Q: The target is a bacterial DUF4258 domain-containing protein, or possibly one domain of it, and the binder is an antibody Fv.

Target: MDKNYGNVIWTNHVLQRLTERHISQADSWATWRNPDNSRYAASRSAWVYYRTIGGKKFEVVAKKNKQGQWVILSVWCKPVFKNKSKQSKSNSFWKLILNQLFW

Starting design: VH: EVQLVQSGAEVKKPGASVKVSCEASGYTFRSYTHNWVRQATGQGPEWMGWMLQEYDLDGYAQKFQGRVTLTGDTSISTAYMELSSLRSEDTAVYYCARNKGSFYDDGDQYFALWGRGTLVTVSS VL: DIVMTQSPSILSASVGDRVTITCRASQTVGNYLAWYQQKPAEAPKLLIYKASTLHSGVPSRFSGSGSGTEFTLTISSLQPDDFGIYYCQQSDYMPPNFGQGTKVEIK

Folding the sequences together gives this model.
Amino acid sequence: MDKNYGNVIWTNHVLQRLTERHISQADSWATWRNPDNSRYAASRSAWVYYRTIGGKKFEVVAKKNKQGQWVILSVWCKPVFKNKSKQSKSNSFWKLILNQLFW
Amino acid sequence: EVQLVQSGAEVKKPGASVKVSCEASGYTFRSYTHNWVRQATGQGPEWMGWMLQEYDLDGYAQKFQGRVTLTGDTSISTAYMELSSLRSEDTAVYYCARNKGSFYDDGDQYFALWGRGTLVTVSS
Amino acid sequence: DIVMTQSPSILSASVGDRVTITCRASQTVGNYLAWYQQKPAEAPKLLIYKASTLHSGVPSRFSGSGSGTEFTLTISSLQPDDFGIYYCQQSDYMPPNFGQGTKVEIK
């Protein structure tokens, strides 16, 4: 994992989370760089970027620091289920697994 | 040995500014988030903002946006809080506090280490 | 902002009593909740974090429970050193705000 991947700053916390959660740094960067959607989260005082890549929905939280550099503060991803009615019949075990992944 | 030492009490007039210092010892200052929390007599604590020197990040409670500035000097392990345009309702004890963990993303905003507080009195 | 509401506001108790203080959040905060003790003229002191984890050096008579919107702090046998004001604080979202406090005083 590169602390300066794609000319943005990655915190040690985020780098650890990428490893622990098996999240691609490249996909996380692509989510920040070319998101499907973005919003400003007042509760976090930061920007939130969303993108679906390879059947996973990424959420990347980033904020400019005092030097005008972007810092990646949080990265999360979860699987995307295309057939919601069929997926709503999935057993409790898979729902529990997904909750653990997204903690 | 692990401690936060704050500057002394201040008496200010309305409209003035105050700058409170908070010197850290016994740990790597730049790697921890430092917070400022104030408390008026008979009231609960009120969070004002945070700063993390390593990444040059800060954040402010909306109530104080535009009046408070948080800075740090890593060479002397010291955090500063400056509050401008003081009013009588700004009379309070101002605390610096360090997070238990090194960053906030996992709900790590637990204030494990506190300074003793700095009384700021605003009176005409 | 998330509103943190504590009850009771004042609790009169005797040494040896079992004391329970409650904290309600206006929306779910998961288990991201801390409890602090504040004695007169002192800074708050962290007792419990992540709803139920005892901070280092805190006596085992203190315990926390709850998740989501409702949380409790329990002192199993109140000691003279435990009189003071107790605050809950959520840490799930910014700003990490506090409850209004519960004063525990001698009956």

What is the site like?

A: It combines helix residues Asn12 and His13, strand residues Lys63, Asn65, Val71 and Leu73, and loops bearing Ile9, Thr11, Ser43, Arg44 and Lys66. Numbering is sequential along each chain; binder residues are marked VH or VL, and the rest are the target's. All structures and binding effects are computed rather than measured, with a model scoring each interface.

Q: What happens with VH Asp106 to Leu and VL Tyr93 to Ser?

A: Predicted affinity is higher, so this candidate becomes the parent sequence, on which further replacements are made. In CDR-H3, VH Leu106 gives up aspartate's salt bridges to Arg17 and Arg21 and rests against Arg44. The pose shifts, bringing VL Ser93 and VL Met94 of CDR-L3 against Ser43. The smaller serine may allow a closer approach, though either replacement could be responsible.

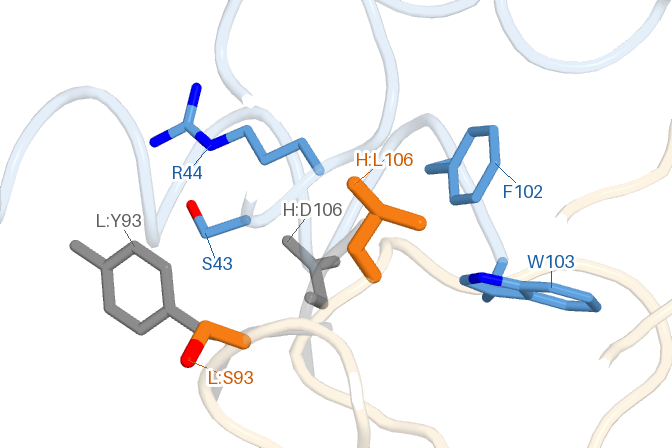
VH Asp106 to Leu and VL Tyr93 to Ser near Ser43 and Arg44, with the old binder overlaid on the new pose (old side chains gray, new orange, target blue). Here and below, any dashes link polar atoms that lie close in one sampled model; the text follows the consensus of the predictions, so the two can differ.

Q: And VH Tyr55 to Phe with VH Tyr104 to Leu?

A: This is expected to be a much weaker binder, and it has no reliable pose. In the parent sequence, VH Tyr55 of CDR-H2 lies against Ile9 and Thr11 and hydrogen-bonds to the Asn12 backbone, while VH Tyr104 lacks a consistent partner. Phenylalanine has no hydroxyl for that bond, a plausible cause.

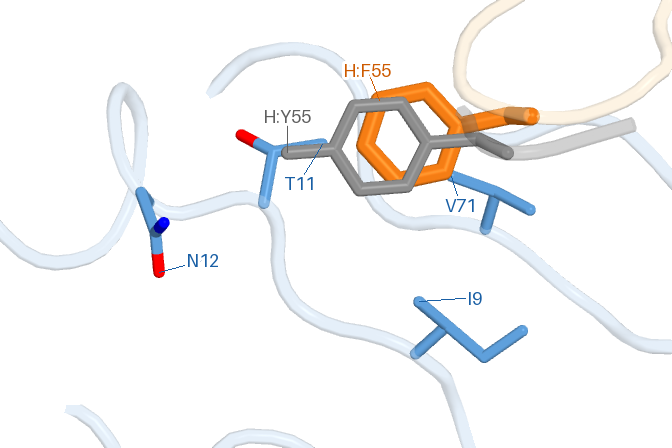
VH Tyr55 to Phe beside Ile9, Thr11 and Asn12.

Q: How about VH Leu57 to Tyr with VL Asp92 to Asn?

A: The pair is predicted to destabilize the complex greatly, leaving its geometry uncertain. VH Leu57 nestles among Lys63, Asn65 and Val71, where tyrosine may be too bulky. VL Asp92 bonds to Lys95 through its backbone, which asparagine could also do, but its share is unknown.

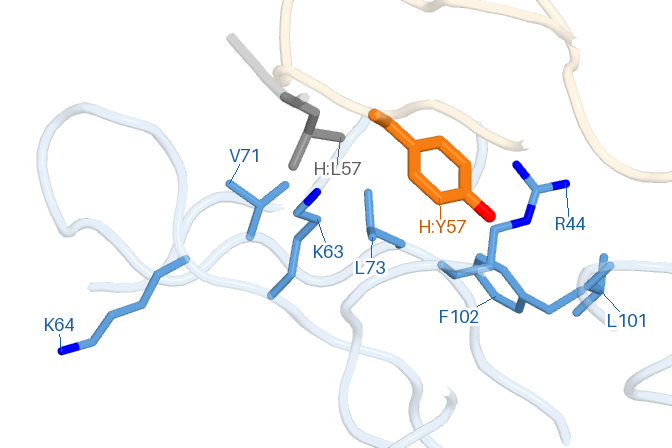
VH Leu57 to Tyr near Lys63, Val71 and Leu73.

Q: What of VH Asp56 to Tyr with VH Tyr104 to Gly?

A: Predicted affinity is about the same, and the parent sequence stays. VH Tyr56 keeps the backbone bond to Lys66 and trades a hydrogen bond with Gln67 for packing, while the VH Gly104 backbone bonds to His13. New contacts with Gln100 and Trp103 may offset packing lost at His13, Ser43 and Arg44.

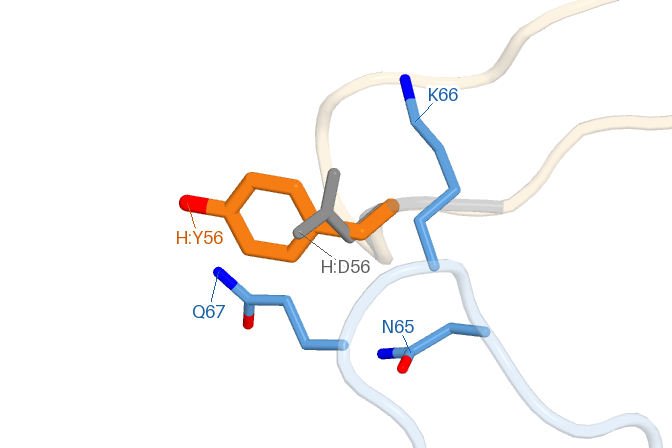
VH Asp56 to Tyr alongside Asn65, Lys66 and Gln67.

Q: And VH Tyr104 to Ser alone?

A: It is roughly level by the score and is not kept. In a shifted pose, VH Ser104 meets His13, but VH Phe103 leaves that residue and VL Met94 stops packing against Ser43, apparently an even exchange.

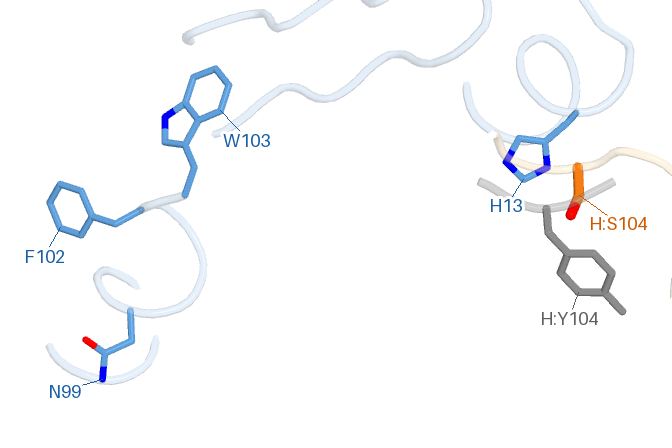
VH Tyr104 to Ser with His13, Phe102 and Trp103.

Q: What does VH Tyr55 to Phe do alongside VH Phe103 to Gly?

A: The modelled interface deteriorates sharply, and no trustworthy pose emerges. The hydroxyl that bonds to Asn12 is gone, as is the ring against His13. Both candidates carrying VH Phe55 fare badly, which implicates the hydroxyl without isolating it.

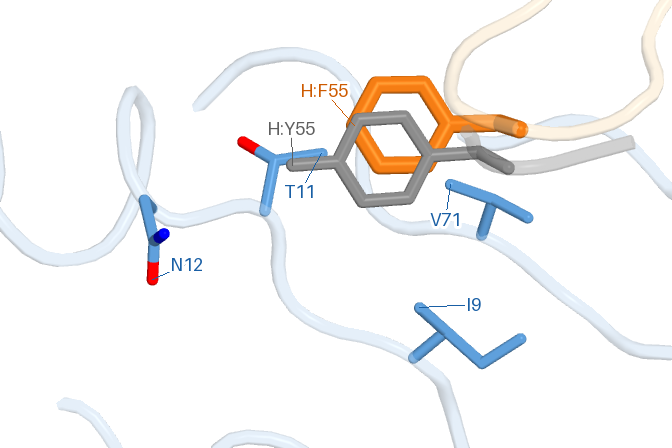
VH Tyr55 to Phe among Ile9, Thr11, Asn12 and Val71.

Q: What about VH Tyr55 to Asn with VH Asp105 to Ile?

A: Predicted affinity is lower. VH Asn55 retains the backbone bond to Asn65 but loses Ile9, Thr11 and Asn12, probably for lack of reach. VH Ile105 gains His13, and neighboring residues pick up Asn12 and Val61, seemingly too little to compensate.

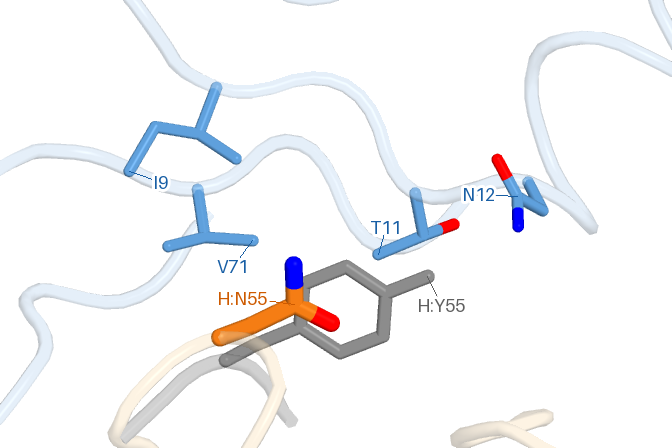
VH Tyr55 to Asn near Ile9, Thr11 and Asn12.

Q: And VH Tyr55 to Ile with VH Asp58 to Glu?

A: This candidate is far inferior by the score and cannot be placed with confidence. Isoleucine offers neither tyrosine's ring nor its hydroxyl, and glutamate lengthens a side chain that sits against Lys66. Either could spoil the fit.

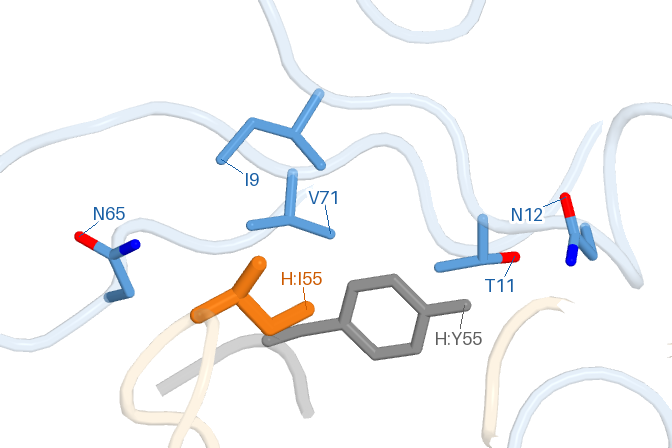
VH Tyr55 to Ile with Ile9, Thr11, Asn12 and Asn65.

Q: How do VH Phe103 to Tyr and VH Leu106 to Asp fare?

A: A weaker binder is expected. VH Tyr103 still touches His13, and VH Asp106 still touches Arg44, without recovering its original salt bridges. Shielding more polar groups from water may be costly, but the contacts do not explain the drop.

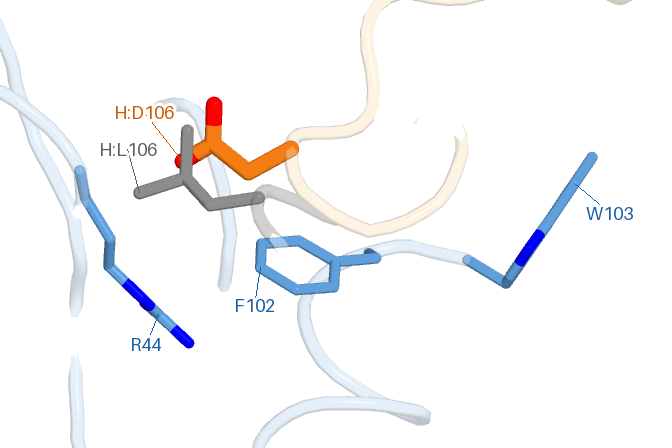
VH Leu106 to Asp near Arg44, Phe102 and Trp103.

Q: What follows from VH Asp58 to Gly with VH Gly107 to Tyr?

A: The modelled interface deteriorates. As the pose moves, VH Tyr107 reaches Arg44, but VH Gly58 only grazes Lys66 and VL Met94 loses its packing with Ser43. Those losses may outweigh the added ring.

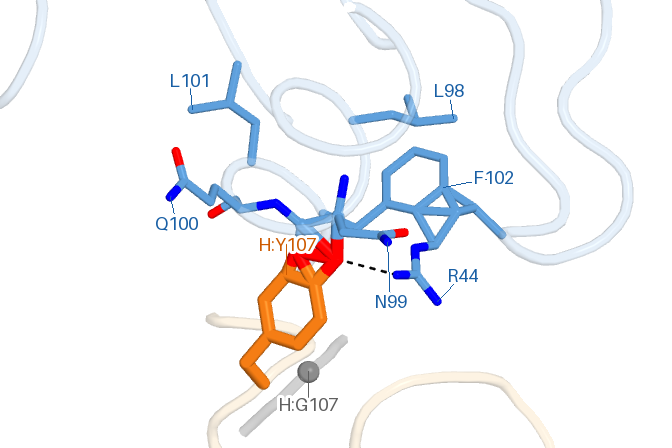
VH Gly107 to Tyr near Arg44 and Leu98 through Phe102, with the old binder overlaid on the new pose.

Q: And VH Tyr104 to Arg?

A: This replacement is predicted to stabilize the complex and joins the parent sequence. VH Arg104 lies against His13, and the binder shifts so that VH Phe103 moves from His13 to Leu73, VH Leu106 also reaches Leu73, and VH Tyr55 gains Val71. Serine also meets His13, without benefit, so the advantage may come from this added hydrophobic packing.

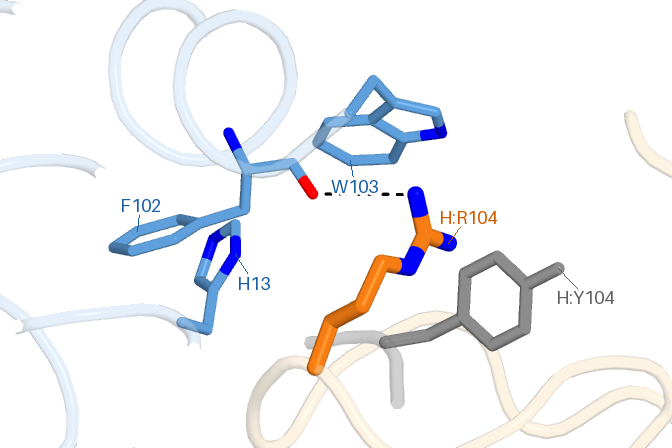
VH Tyr104 to Arg near His13, Phe102 and Trp103, with the old binder overlaid on the new pose.

Q: What does VH Leu57 to Ile do?

A: Predicted affinity is much lower. VH Ile57 keeps Asn65 but loses Lys63 and Val71, and a salt bridge from VH Asp58 to Lys66 in the altered pose does not rescue it. Leucine and isoleucine are isomers, so shape seems decisive: branching next to the backbone probably fits poorly here.

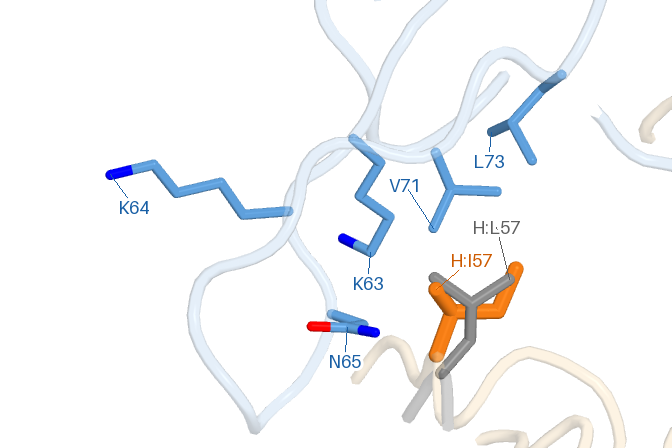
VH Leu57 to Ile among Lys63, Asn65 and Val71.

Q: And VH Asp58 to Tyr?

A: It is expected to be a far weaker binder. VH Tyr58 leaves Lys66 and merely brushes Lys63, the pose shifts, and VH Asp56 loses its bond to Gln67. A short acidic side chain seems better suited to these lysines.

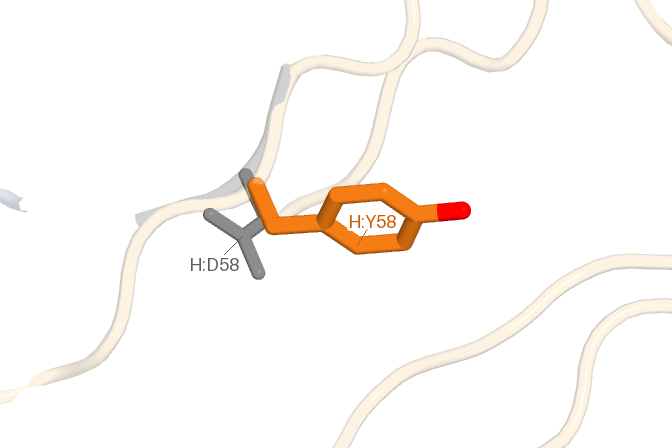
VH Asp58 to Tyr, with the old binder overlaid on the new pose and no target residue near enough to draw.

Q: How about VH Arg104 to Ser with VL Tyr32 to Trp?

A: The candidate is inferior by the score. VH Ser104 still contacts His13, and VL Trp32 in CDR-L1 settles against Trp103, which tyrosine only skims. The contacts leave the decline unexplained, although it fits arginine's earlier advantage.

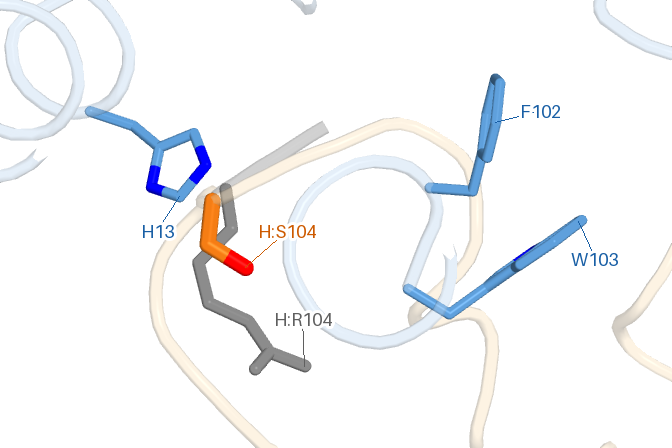
VH Arg104 to Ser beside His13, Phe102 and Trp103.

Q: What about VH Asp56 to Asn with VL Met94 to Glu?

A: The modelled interface improves, and both replacements are kept. VH Asn56 loses the bond to Gln67 but holds Asn65 and Lys66. VL Glu94 preserves a backbone bond with Ser43 and adds a hydrogen bond to Ser45, while VH Trp50 gains Lys63. Glutamate is a good hydrogen-bond acceptor, which may help, but neither replacement is tested alone.

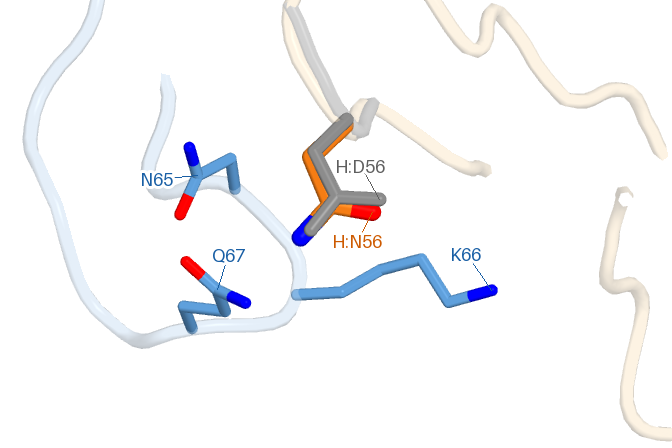
VH Asp56 to Asn alongside Asn65, Lys66 and Gln67.

Q: Which design is best overall?

A: That candidate, with predicted affinity far higher than the starting design's and a confidently modelled interface. It carries VH Asn56, VH Arg104, VH Leu106, VL Ser93 and VL Glu94.

Final design: VH: EVQLVQSGAEVKKPGASVKVSCEASGYTFRSYTHNWVRQATGQGPEWMGWMLQEYNLDGYAQKFQGRVTLTGDTSISTAYMELSSLRSEDTAVYYCARNKGSFRDLGDQYFALWGRGTLVTVSS VL: DIVMTQSPSILSASVGDRVTITCRASQTVGNYLAWYQQKPAEAPKLLIYKASTLHSGVPSRFSGSGSGTEFTLTISSLQPDDFGIYYCQQSDSEPPNFGQGTKVEIK

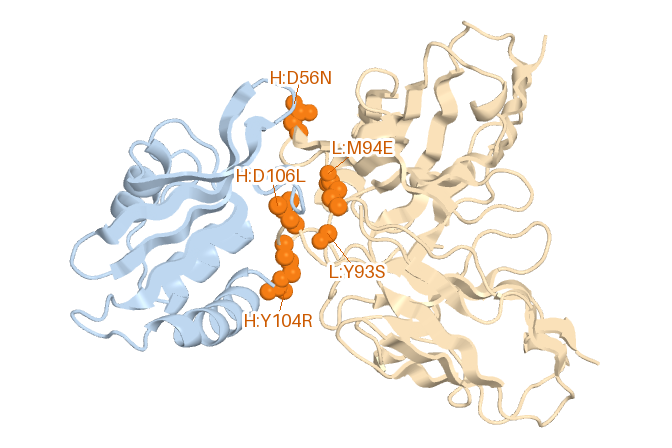
The final complex, with the target pale blue, the binder pale orange and side chains that differ from the start as orange spheres.

Q: What does this target want from a binder?

A: The predictions favor a closely fitted CDR-H2: VH Tyr55 with its ring against Ile9, Thr11 and Val71 and its hydroxyl at Asn12, VH Leu57 among Lys63, Asn65 and Val71, and the short, acidic VH Asp58 beside Lys66. VH position 56 seems more tolerant, perhaps because it bonds through its backbone.

In CDR-H3, they favor VH Arg104 at His13, despite the like charge of nearby Arg17, with hydrophobic VH Phe103 and VH Leu106 against Leu73. Small VL Ser93 and hydrogen-bonding VL Glu94 appear to suit Ser43 and Ser45, though that evidence comes from paired replacements. The clearest things to avoid are isoleucine at VH position 57 and tyrosine at VH position 58, and every candidate that gives up VH Tyr55 is also predicted to bind more weakly.